Nanobody substitutions against a Corynebacterium AraC effector-binding domain

The starting design was a nanobody (VHH) modelled against an AraC effector-binding domain-containing protein from Corynebacterium, possibly just one domain of it. All structures and outcomes here were computed, and none was measured. Numbering runs sequentially along each chain, without an antibody scheme.

Target: MTRDPITTSPAHIIVASRETVPVNRLQEYFDRAFTRAFEAVQSAGAQPAGPPRAYYFSPLTDVVDLAAGFPVAEEHAAAVEAAFPDLVHRIPESRVAVARHRGPYDQLGATWQEHTENVRQLGLQTGPVFWEEYVTMPTPEADPADMITDLYVTLA

Starting design: DVQLVESGGGLVQAGGSLRLSCAASGFKYKPLYMYWGRQAPGKGREWVSGINLDGSQTAYASSVKGRFTISRDNAKNTLYLQMNNLKPEDTALYYCVKPKFFRISLTDWDGTYYYWGQGTQVTVSS

In silico complex, binder last:
């Protein structure tokens, strides 16, 4: 039971377009959201502090409240916020459970189900916010086990 | 409509260099990932290289690693492949490739889920 470690996610900044979208429009959303976030970061003279991320503020039903974009270092937050106040989201320090998904994206759902069940088996309750960090660029030649997405869920 | 137009191919002797370009249009957004692929005569399509949106991650097929360099210029909406120390086995039609969607399956990358350009011919003579 050590593969889904409990840790503290520090308070951090994400530059992202937060929208409520139908689940069947998520692909269109992701395309525009990452572009908008990246352009905002660069326009403010900053750069991403890590891989792209998607934050979910509601369960994945037929409508999803989410924000996809890029983390930025705290030292750049003021510049981005001054230019793009609606795109800056401050994620509070939280206890989180973390799972590493090794495989293609179409298997993420199964890993999320296992991750949330592991949290429940520890006697803990998941909180309202969860996110994905897309650690590796997908490539056709990569071993599926080398394709990494990290899954974070806050704890109640 | 997505359009991917490759250029810069030609005939070159082994050990030589070429720089390929891909002019991309027909989408409002900068793709998170772009790729180069190739197809040698009588063979299937082969992935060559990939790059993420800000260029911080690049990847190469083992057959070209150390010899080819992918780059992109987002202001010009252009993808590049610098090919050095070319070998006869690099002879192929080279394609610029864009995934149709983010979070697409990788099990069949050469058809259903990717846009491919028309290609530019690279011929390496011994």
């Amino acid at each position: 039971m050590t593969r889904d470690p409990i840790t503290t996610s520090p308070a951090h900044i994400i530059v992202a377009s937060r929208e409520t979208v139908p689940v069947n429009r998520l692909q269109e959303y992701f395309d525009r959201a990452f572009t908008r976030a990246f352009e905002a970061v660069q326009s403010a003279g900053a750069q991403p502090a890590g891989p792209p991320r998607a934050y979910y503020f509601s369960p994945l039903t037929d409508v999803v409240d989410l924000a996809a974009g890029f983390p930025v270092a705290e030292e750049h937050a003021a510049a981005v916020e001054a230019a793009f106040p609606d795109l800056v989201h401050r994620i509070p320090e939280s206890r989180v459970a973390v799972a590493r998904h090794r495989g293609p994206y179409d298997q993420l759902g199964a890993t999320w189900q296992e991750h949330t069940e592991n949290v429940r088996q520890l006697g803990l309750q998941t909180g309202p916010v969860f996110w994905e960090e897309y650690v590796t660029m997908p490539t056709p030649e990569a071993d599926p086990a080398d394709m990494i997405t990290d899954l974070y869920v806050t704890l109640a | 409509d997505v359009q991917l137009v490759e250029s810069g191919g030609g005939l070159v002797q082994a050990g030589g260099s070429l720089r390929l370009s891909c002019a991309a249009s027909g989408f409002k957004y900068k793709p998170l990932y772009m790729y180069w692929g190739r197809q040698a005569p009588g063979k299937g399509r082969e992935w060559v290289s990939g790059i993420n949106l800000d260029g911080s991650q690049t990847a190469y097929a083992s057959s070209v690693k150390g010899r080819f360099t992918i780059s992109r210029d987002n202001a010009k909406n252009t993808l590049y492949l610098q090919m050095n120390n070319l070998k006869p086995e690099d002879t192929a039609l080279y394609y610029c490739v864009k995934p149709k969607f983010f979070r697409i399956s990788l099990t069949d990358w050469d058809g259903t889920y990717y846009y491919w350009g028309q290609g530019t011919q690279v011929t390496v003579s011994s």

The binder's Tyr29, Lys30, Leu32, Leu53 and Asp54 lay along a target helix bearing Asp31, Phe34, Thr35 and Phe38. From CDR3, Phe101, Phe102 and Arg103 covered the near end of that helix and the target's Tyr105, Glu132 and Tyr134. A target loop running from Met137 to Glu141 rested against binder residues including Tyr33, Tyr35, Trp47 and Trp109. Each step was made from the baseline, the best design up to that point, and compared with it.

Step 1 was Y33R/Y35I in CDR1. Tyr33 had rested on the target's Met137 and Pro138, and Tyr35 had hydrogen-bonded to the Pro138 backbone. The variant scored far below the baseline and could not be placed reliably. Removing both rings and that hydrogen bond probably undermined the hold on the target loop, though the substitutions were not separated.

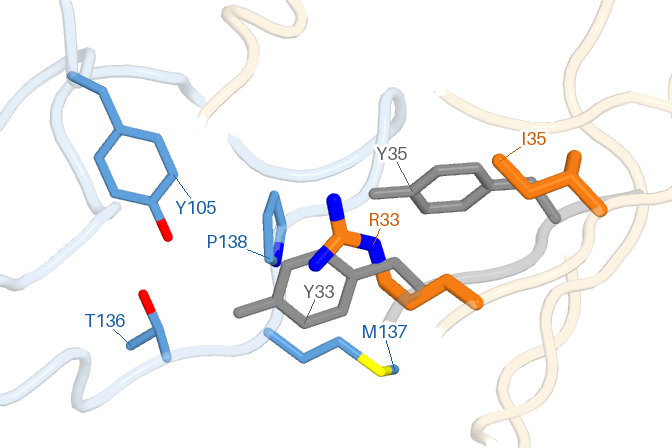
Y33R/Y35I near target Met137 and Pro138, with old side chains in gray, new ones in orange and target residues in blue. Throughout, dashed lines are the polar contacts of just the one model drawn; a bond that most other predictions lack is treated as absent in the text.

Step 2 was L53V/R103P. In CDR2, Leu53 had touched target Phe38 and Phe70. In CDR3, Arg103 had met target Tyr105, hydrogen-bonded to Tyr56 and formed a salt bridge with Glu132. The predicted effect was negative. Val53 reached only Phe38, while Pro103 lay against target Tyr105 and Tyr134 without the polar links. Shorter reach at either position may have been responsible.

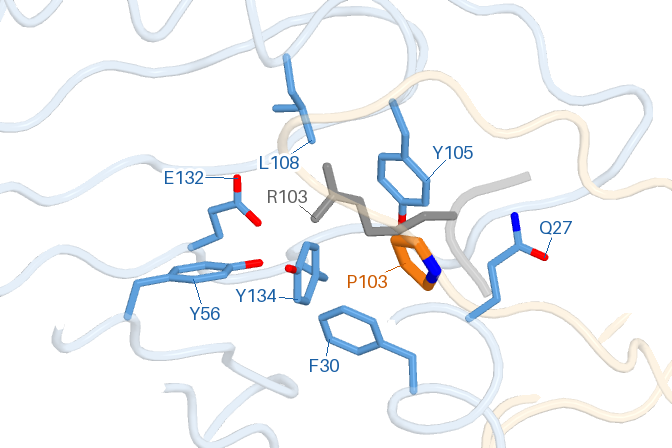
R103P among target Tyr56, Tyr105, Glu132 and Tyr134.

Step 3 combined T58S/F102K. Thr58 in CDR2 had grazed target Met137, and Phe102 in CDR3 had sat among target Phe30, Phe34 and Tyr134. The pair was predicted to bind worse, and no dependable pose emerged. Lysine may have been a poor match for that aromatic patch, but a contribution from Ser58 could not be excluded.

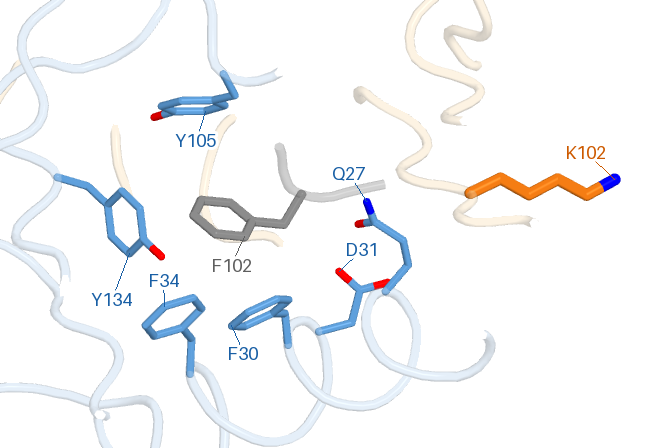
F102K laid onto the earlier design's pose, beside target Phe30, Phe34 and Tyr134.

Step 4 was D54F/F101H. Asp54 in CDR2 had contacted target Phe38, and Phe101 in CDR3 target Gln27. This design scored far above the baseline and replaced it. Phe54 settled among target Phe38, Val41, Pro48 and Phe70, taking over the Phe70 contact from binder Leu53. His101 kept Gln27 and hydrogen-bonded to target Asp31, while binder Tyr29 gained a hydrogen bond to target Glu28. A ring plausibly suited the nonpolar pocket better than a carboxylate, which is costly to strip of water, but either substitution could have contributed.

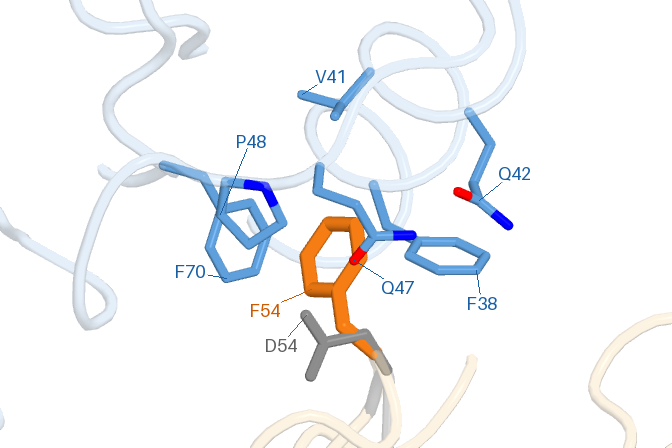
D54F with target Phe38, Val41, Pro48 and Phe70.

Step 5 made F102D alone. Phe102 had touched target Phe30, Phe34 and Tyr134, with a backbone hydrogen bond to Asp31. The predicted effect was positive, and the substitution was carried forward. Asp102 kept the backbone bond and Phe34, but left the other rings and put its negative charge near that of Asp31. Elsewhere, binder Tyr35 gained contact with target Pro140. These contacts did not readily explain the improvement.

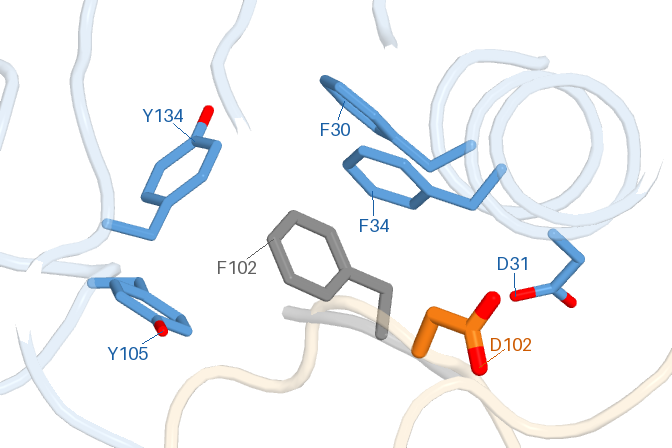
F102D beside target Phe30, Asp31, Phe34 and Tyr134.

Step 6 was Y29F/F54D. Tyr29 in CDR1 had hydrogen-bonded to target Glu28 and lain along Asp31, Arg32 and Thr35, while binder Phe54 had occupied the pocket by target Phe38. The variant was predicted to bind far worse. Phe29 kept the packing but lacked the hydroxyl for the bond, and Asp54 lost target Val41 and Phe70. This fitted a preference for a ring at position 54, although again that change was not isolated.

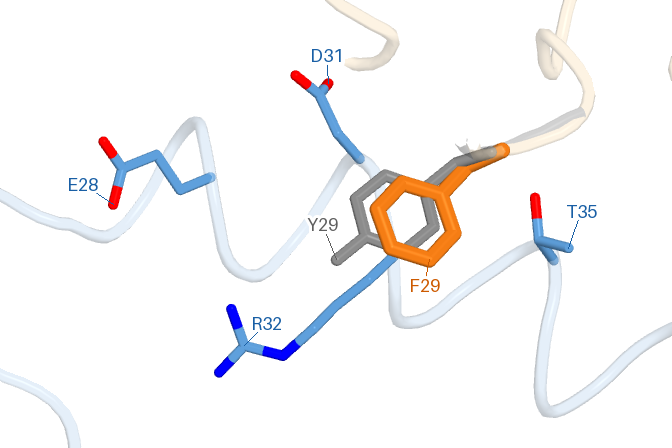
Y29F against target Glu28, Asp31, Arg32 and Thr35.

Step 7 placed H101L/I104G in CDR3. His101 had touched target Gln27 and hydrogen-bonded to Asp31, and Ile104 had only brushed target Tyr105. The result scored far below the baseline, with no trustworthy placement. Leucine's side chain cannot hydrogen-bond and glycine can loosen a loop, so either might have been the cause.

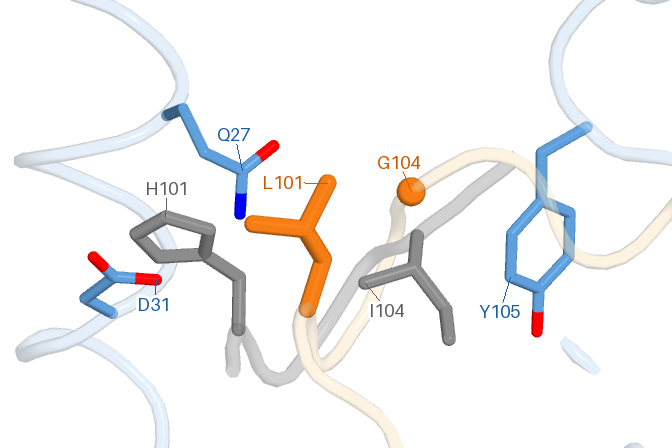
H101L/I104G with target Gln27, Asp31 and Tyr105.

Step 8 was Y29R/Y33A in CDR1. Tyr29 had lain on the target helix, bonded to its Glu28, and Tyr33 had covered target Met137 and Pro138. The predicted effect was strongly negative, and the binder's position became uncertain. Taking a ring from both the helix and the loop contacts probably removed too much support.

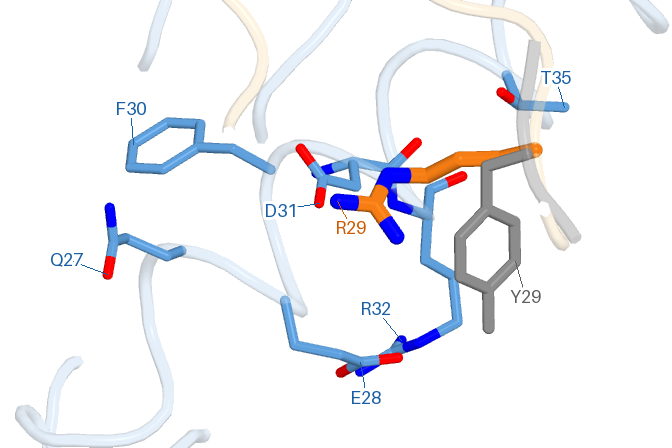
Y29R laid onto the earlier design's pose, near target Glu28, Asp31, Arg32 and Thr35.

Step 9 was L106I, at a CDR3 residue that had no consistent target contact in the baseline. Predicted binding was about unchanged, and leucine stayed. Ile106 reached target Pro138 and Met147, but these contacts apparently added little.

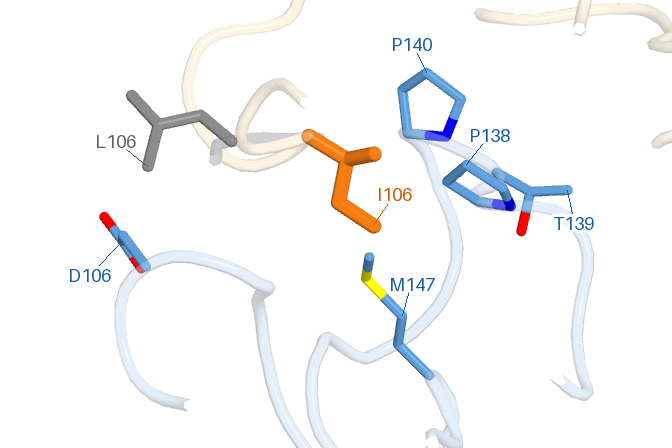
L106I near target Pro138 and Met147.

Step 10 introduced N52Y in CDR2, where Asn52 had skimmed target Met137. It scored about level with the baseline and was not kept. The tyrosine extended to the target's Pro52 and Phe70, and the contacts gave no clear reason why this extra packing brought no gain.

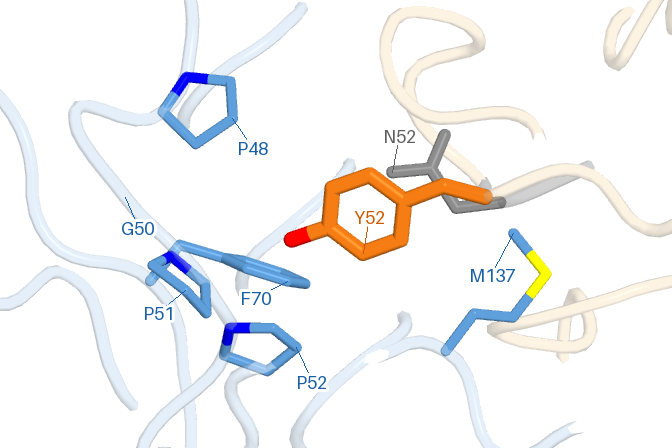
N52Y with target Pro52, Phe70 and Met137.

Step 11 was K30L/I104G. Lys30 in CDR1 had made a backbone hydrogen bond to target Thr35 and leaned on Phe38, while binder Ile104 had lightly touched target Tyr105. The pair was predicted to bind far worse and gave no reliable pose. Sharing I104G with step 7 made a loosened CDR3 a plausible cause, but the lysine's loss could also have mattered.

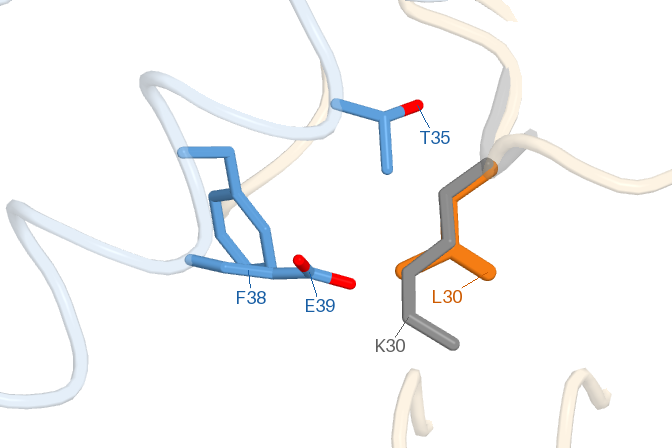
K30L laid onto the earlier design's pose, beside target Thr35, Phe38 and Glu39.

Step 12 was A59V/S105G. Ala59 in CDR2 had been just within reach of target Met137 and Thr139, and Ser105 in CDR3 had contacted target Asp106. The predicted effect was roughly neutral, so the baseline stood. Val59 met both its neighbours more fully, while Gly105 only grazed target Pro104 and Tyr105. The changes may have cancelled, or neither mattered much.

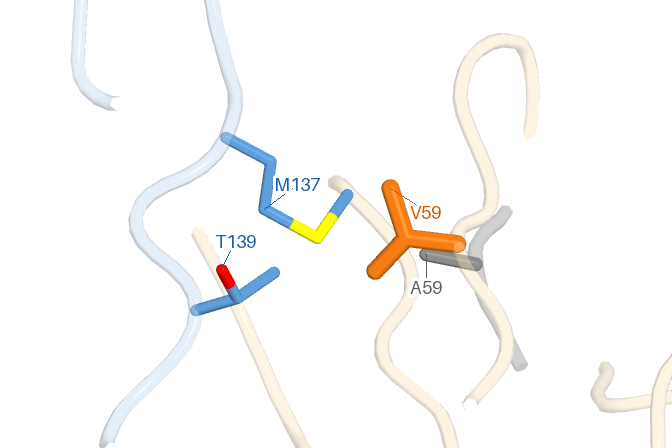
A59V next to target Met137 and Thr139.

Step 13 put R103M/S105P into CDR3. Arg103 had touched target Phe30 and Tyr105, paired with Glu132 and hydrogen-bonded to Tyr134, and binder Ser105 had met target Asp106. The variant scored above the baseline and took its place. Met103 lay among target Phe30, Phe34, Tyr105 and Tyr134, and Pro105 kept the Asp106 contact. Flexible, nonpolar methionine may have filled this aromatic cluster better than arginine or the short proline of step 2. Pro105 may also have stiffened the loop, so the credit could not be divided.

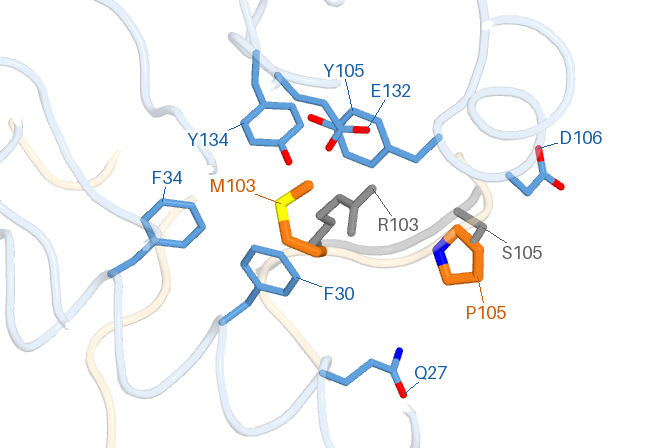
R103M/S105P with target Phe30, Phe34, Tyr105, Asp106 and Tyr134.

Step 14 made Y33L alone, at the CDR1 residue resting on target Met137 and Pro138. The predicted effect was strongly negative. Leu33 touched the same residues, but binder Lys30 lost its packing against target Thr35, and binder Leu32 lost target Pro52. The tyrosine's broad, flat shape probably helped seat CDR1, which also fitted the arginine and alanine variants of steps 1 and 8.

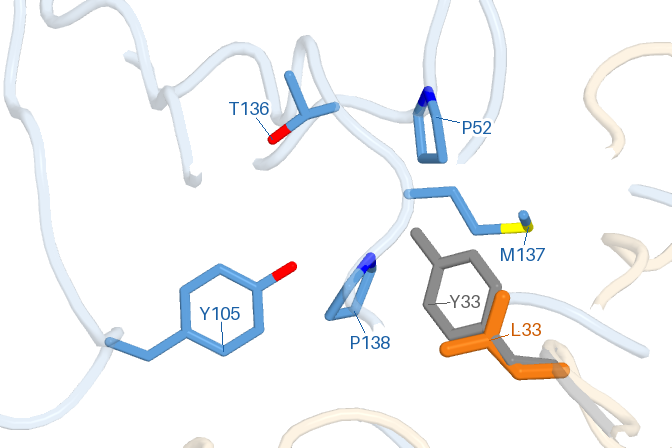
Y33L near target Pro52, Met137 and Pro138.

Step 15 was Y114K in CDR3, where Tyr114 had lain against target Pro140. The variant was predicted to bind worse. Lys114 scarcely reached that proline, and binder Pro105 lost target Asp106. Aromatic rings stack well on proline, and a flexible charged chain was likely a poor replacement.

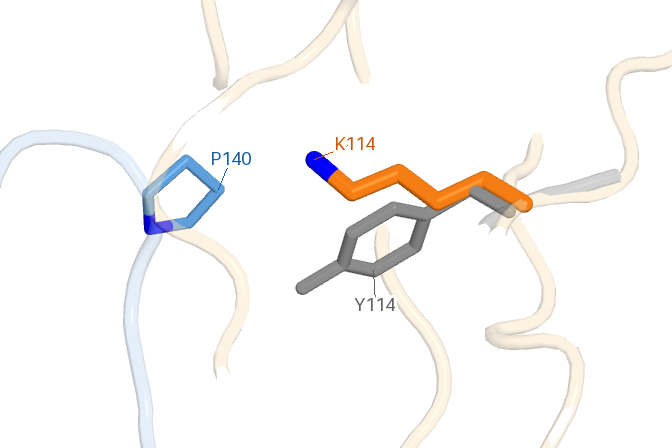
Y114K beside target Pro140.

Step 16 was I51A in CDR2, where Ile51 had made only glancing contact with target Met137. It scored about the same as the baseline and was set aside. Ala51 was equally marginal, suggesting that this side chain did little for the interface.

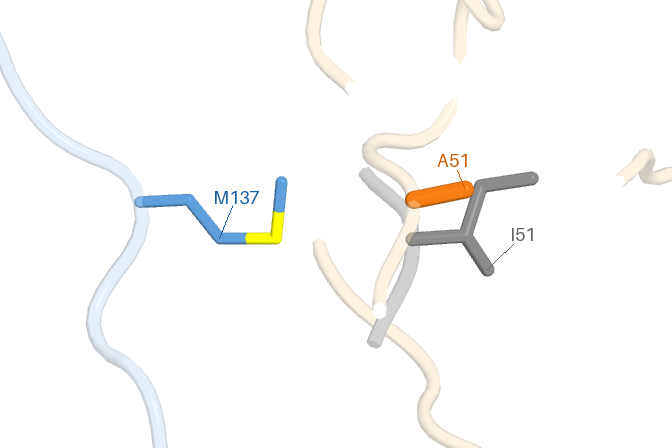
I51A near target Met137.

Step 17 combined G50L/L53T in CDR2. Gly50 had brushed target Met137, and Leu53 had rested on target Phe38. The design scored far below the baseline. Leu50 contacted target Met137 and Thr139, and Thr53 kept Phe38, but hydrogen bonds from binder Trp47 and Gln57 to target Glu141 and Val135, respectively, disappeared. Bulk at position 50 may have crowded the target loop, or a shorter, branched residue at 53 may have hurt, as was possible in step 2.

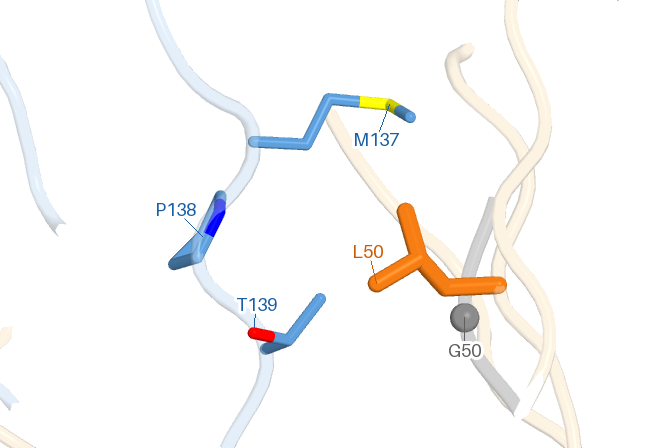
G50L with target Met137, Pro138 and Thr139.

Step 18 was K30L/L32Y in CDR1. Lys30 had touched target Thr35 and Phe38, with a backbone hydrogen bond to the former, and Leu32 had sat among target Phe34, Pro52 and Phe70. The pair was predicted to bind far worse. The pose moved, leaving Leu30 only skimming Phe38 and Tyr32 on Phe70 alone. Tyrosine may have been too large for the site, although K30L had also been part of the large drop in step 11.

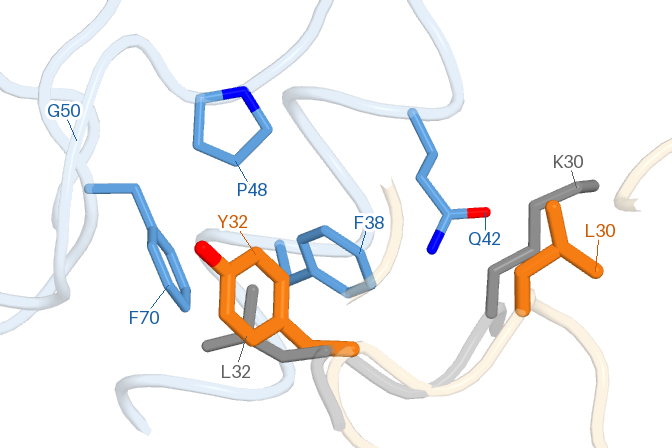
K30L/L32Y with the old binder laid onto the new pose, near target Phe38 and Phe70.

The best design overall came from step 13 and carried D54F/F101H/F102D/R103M/S105P. It was predicted to bind far better than the start, with a confidently modelled interface.

Final design: DVQLVESGGGLVQAGGSLRLSCAASGFKYKPLYMYWGRQAPGKGREWVSGINLFGSQTAYASSVKGRFTISRDNAKNTLYLQMNNLKPEDTALYYCVKPKHDMIPLTDWDGTYYYWGQGTQVTVSS

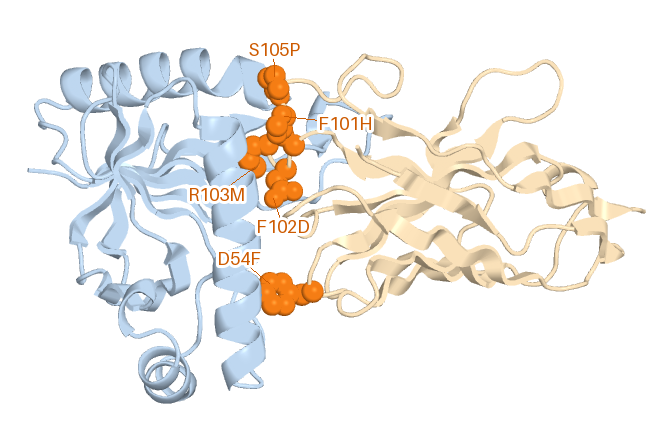
The whole final complex, with the target in pale blue, the binder in pale orange and side chains that differ from the start as orange spheres.

The predictions favored nonpolar side chains at the target's aromatic patches: binder Phe54 by target Phe38, Val41, Pro48 and Phe70, and binder Met103 among target Phe30, Phe34, Tyr105 and Tyr134. Each arrived with a partner that may share the credit, respectively His101, bonded to target Asp31, and Pro105. At binder position 102, aspartate was favored over phenylalanine despite the nearby like charge. Along the target helix, the preferred binder kept the hydrogen-bonding Tyr29, along with Lys30, Leu32 and Leu53.

Against the target loop from Met137 to Glu141, the predictions favored an aromatic surface on the binder, most clearly Tyr33 and then Tyr114, alongside the retained Tyr35, Trp47 and Trp109. They argued against trading those tyrosines for aliphatic or charged residues. Less certainly, since the evidence came from paired substitutions, they disfavored bulk at binder positions 32 and 50, shorter residues at 53, leucine at 30 or 101, lysine at 102 and glycine at 104. Extra contact at binder positions 52, 59 and 106 brought no predicted gain.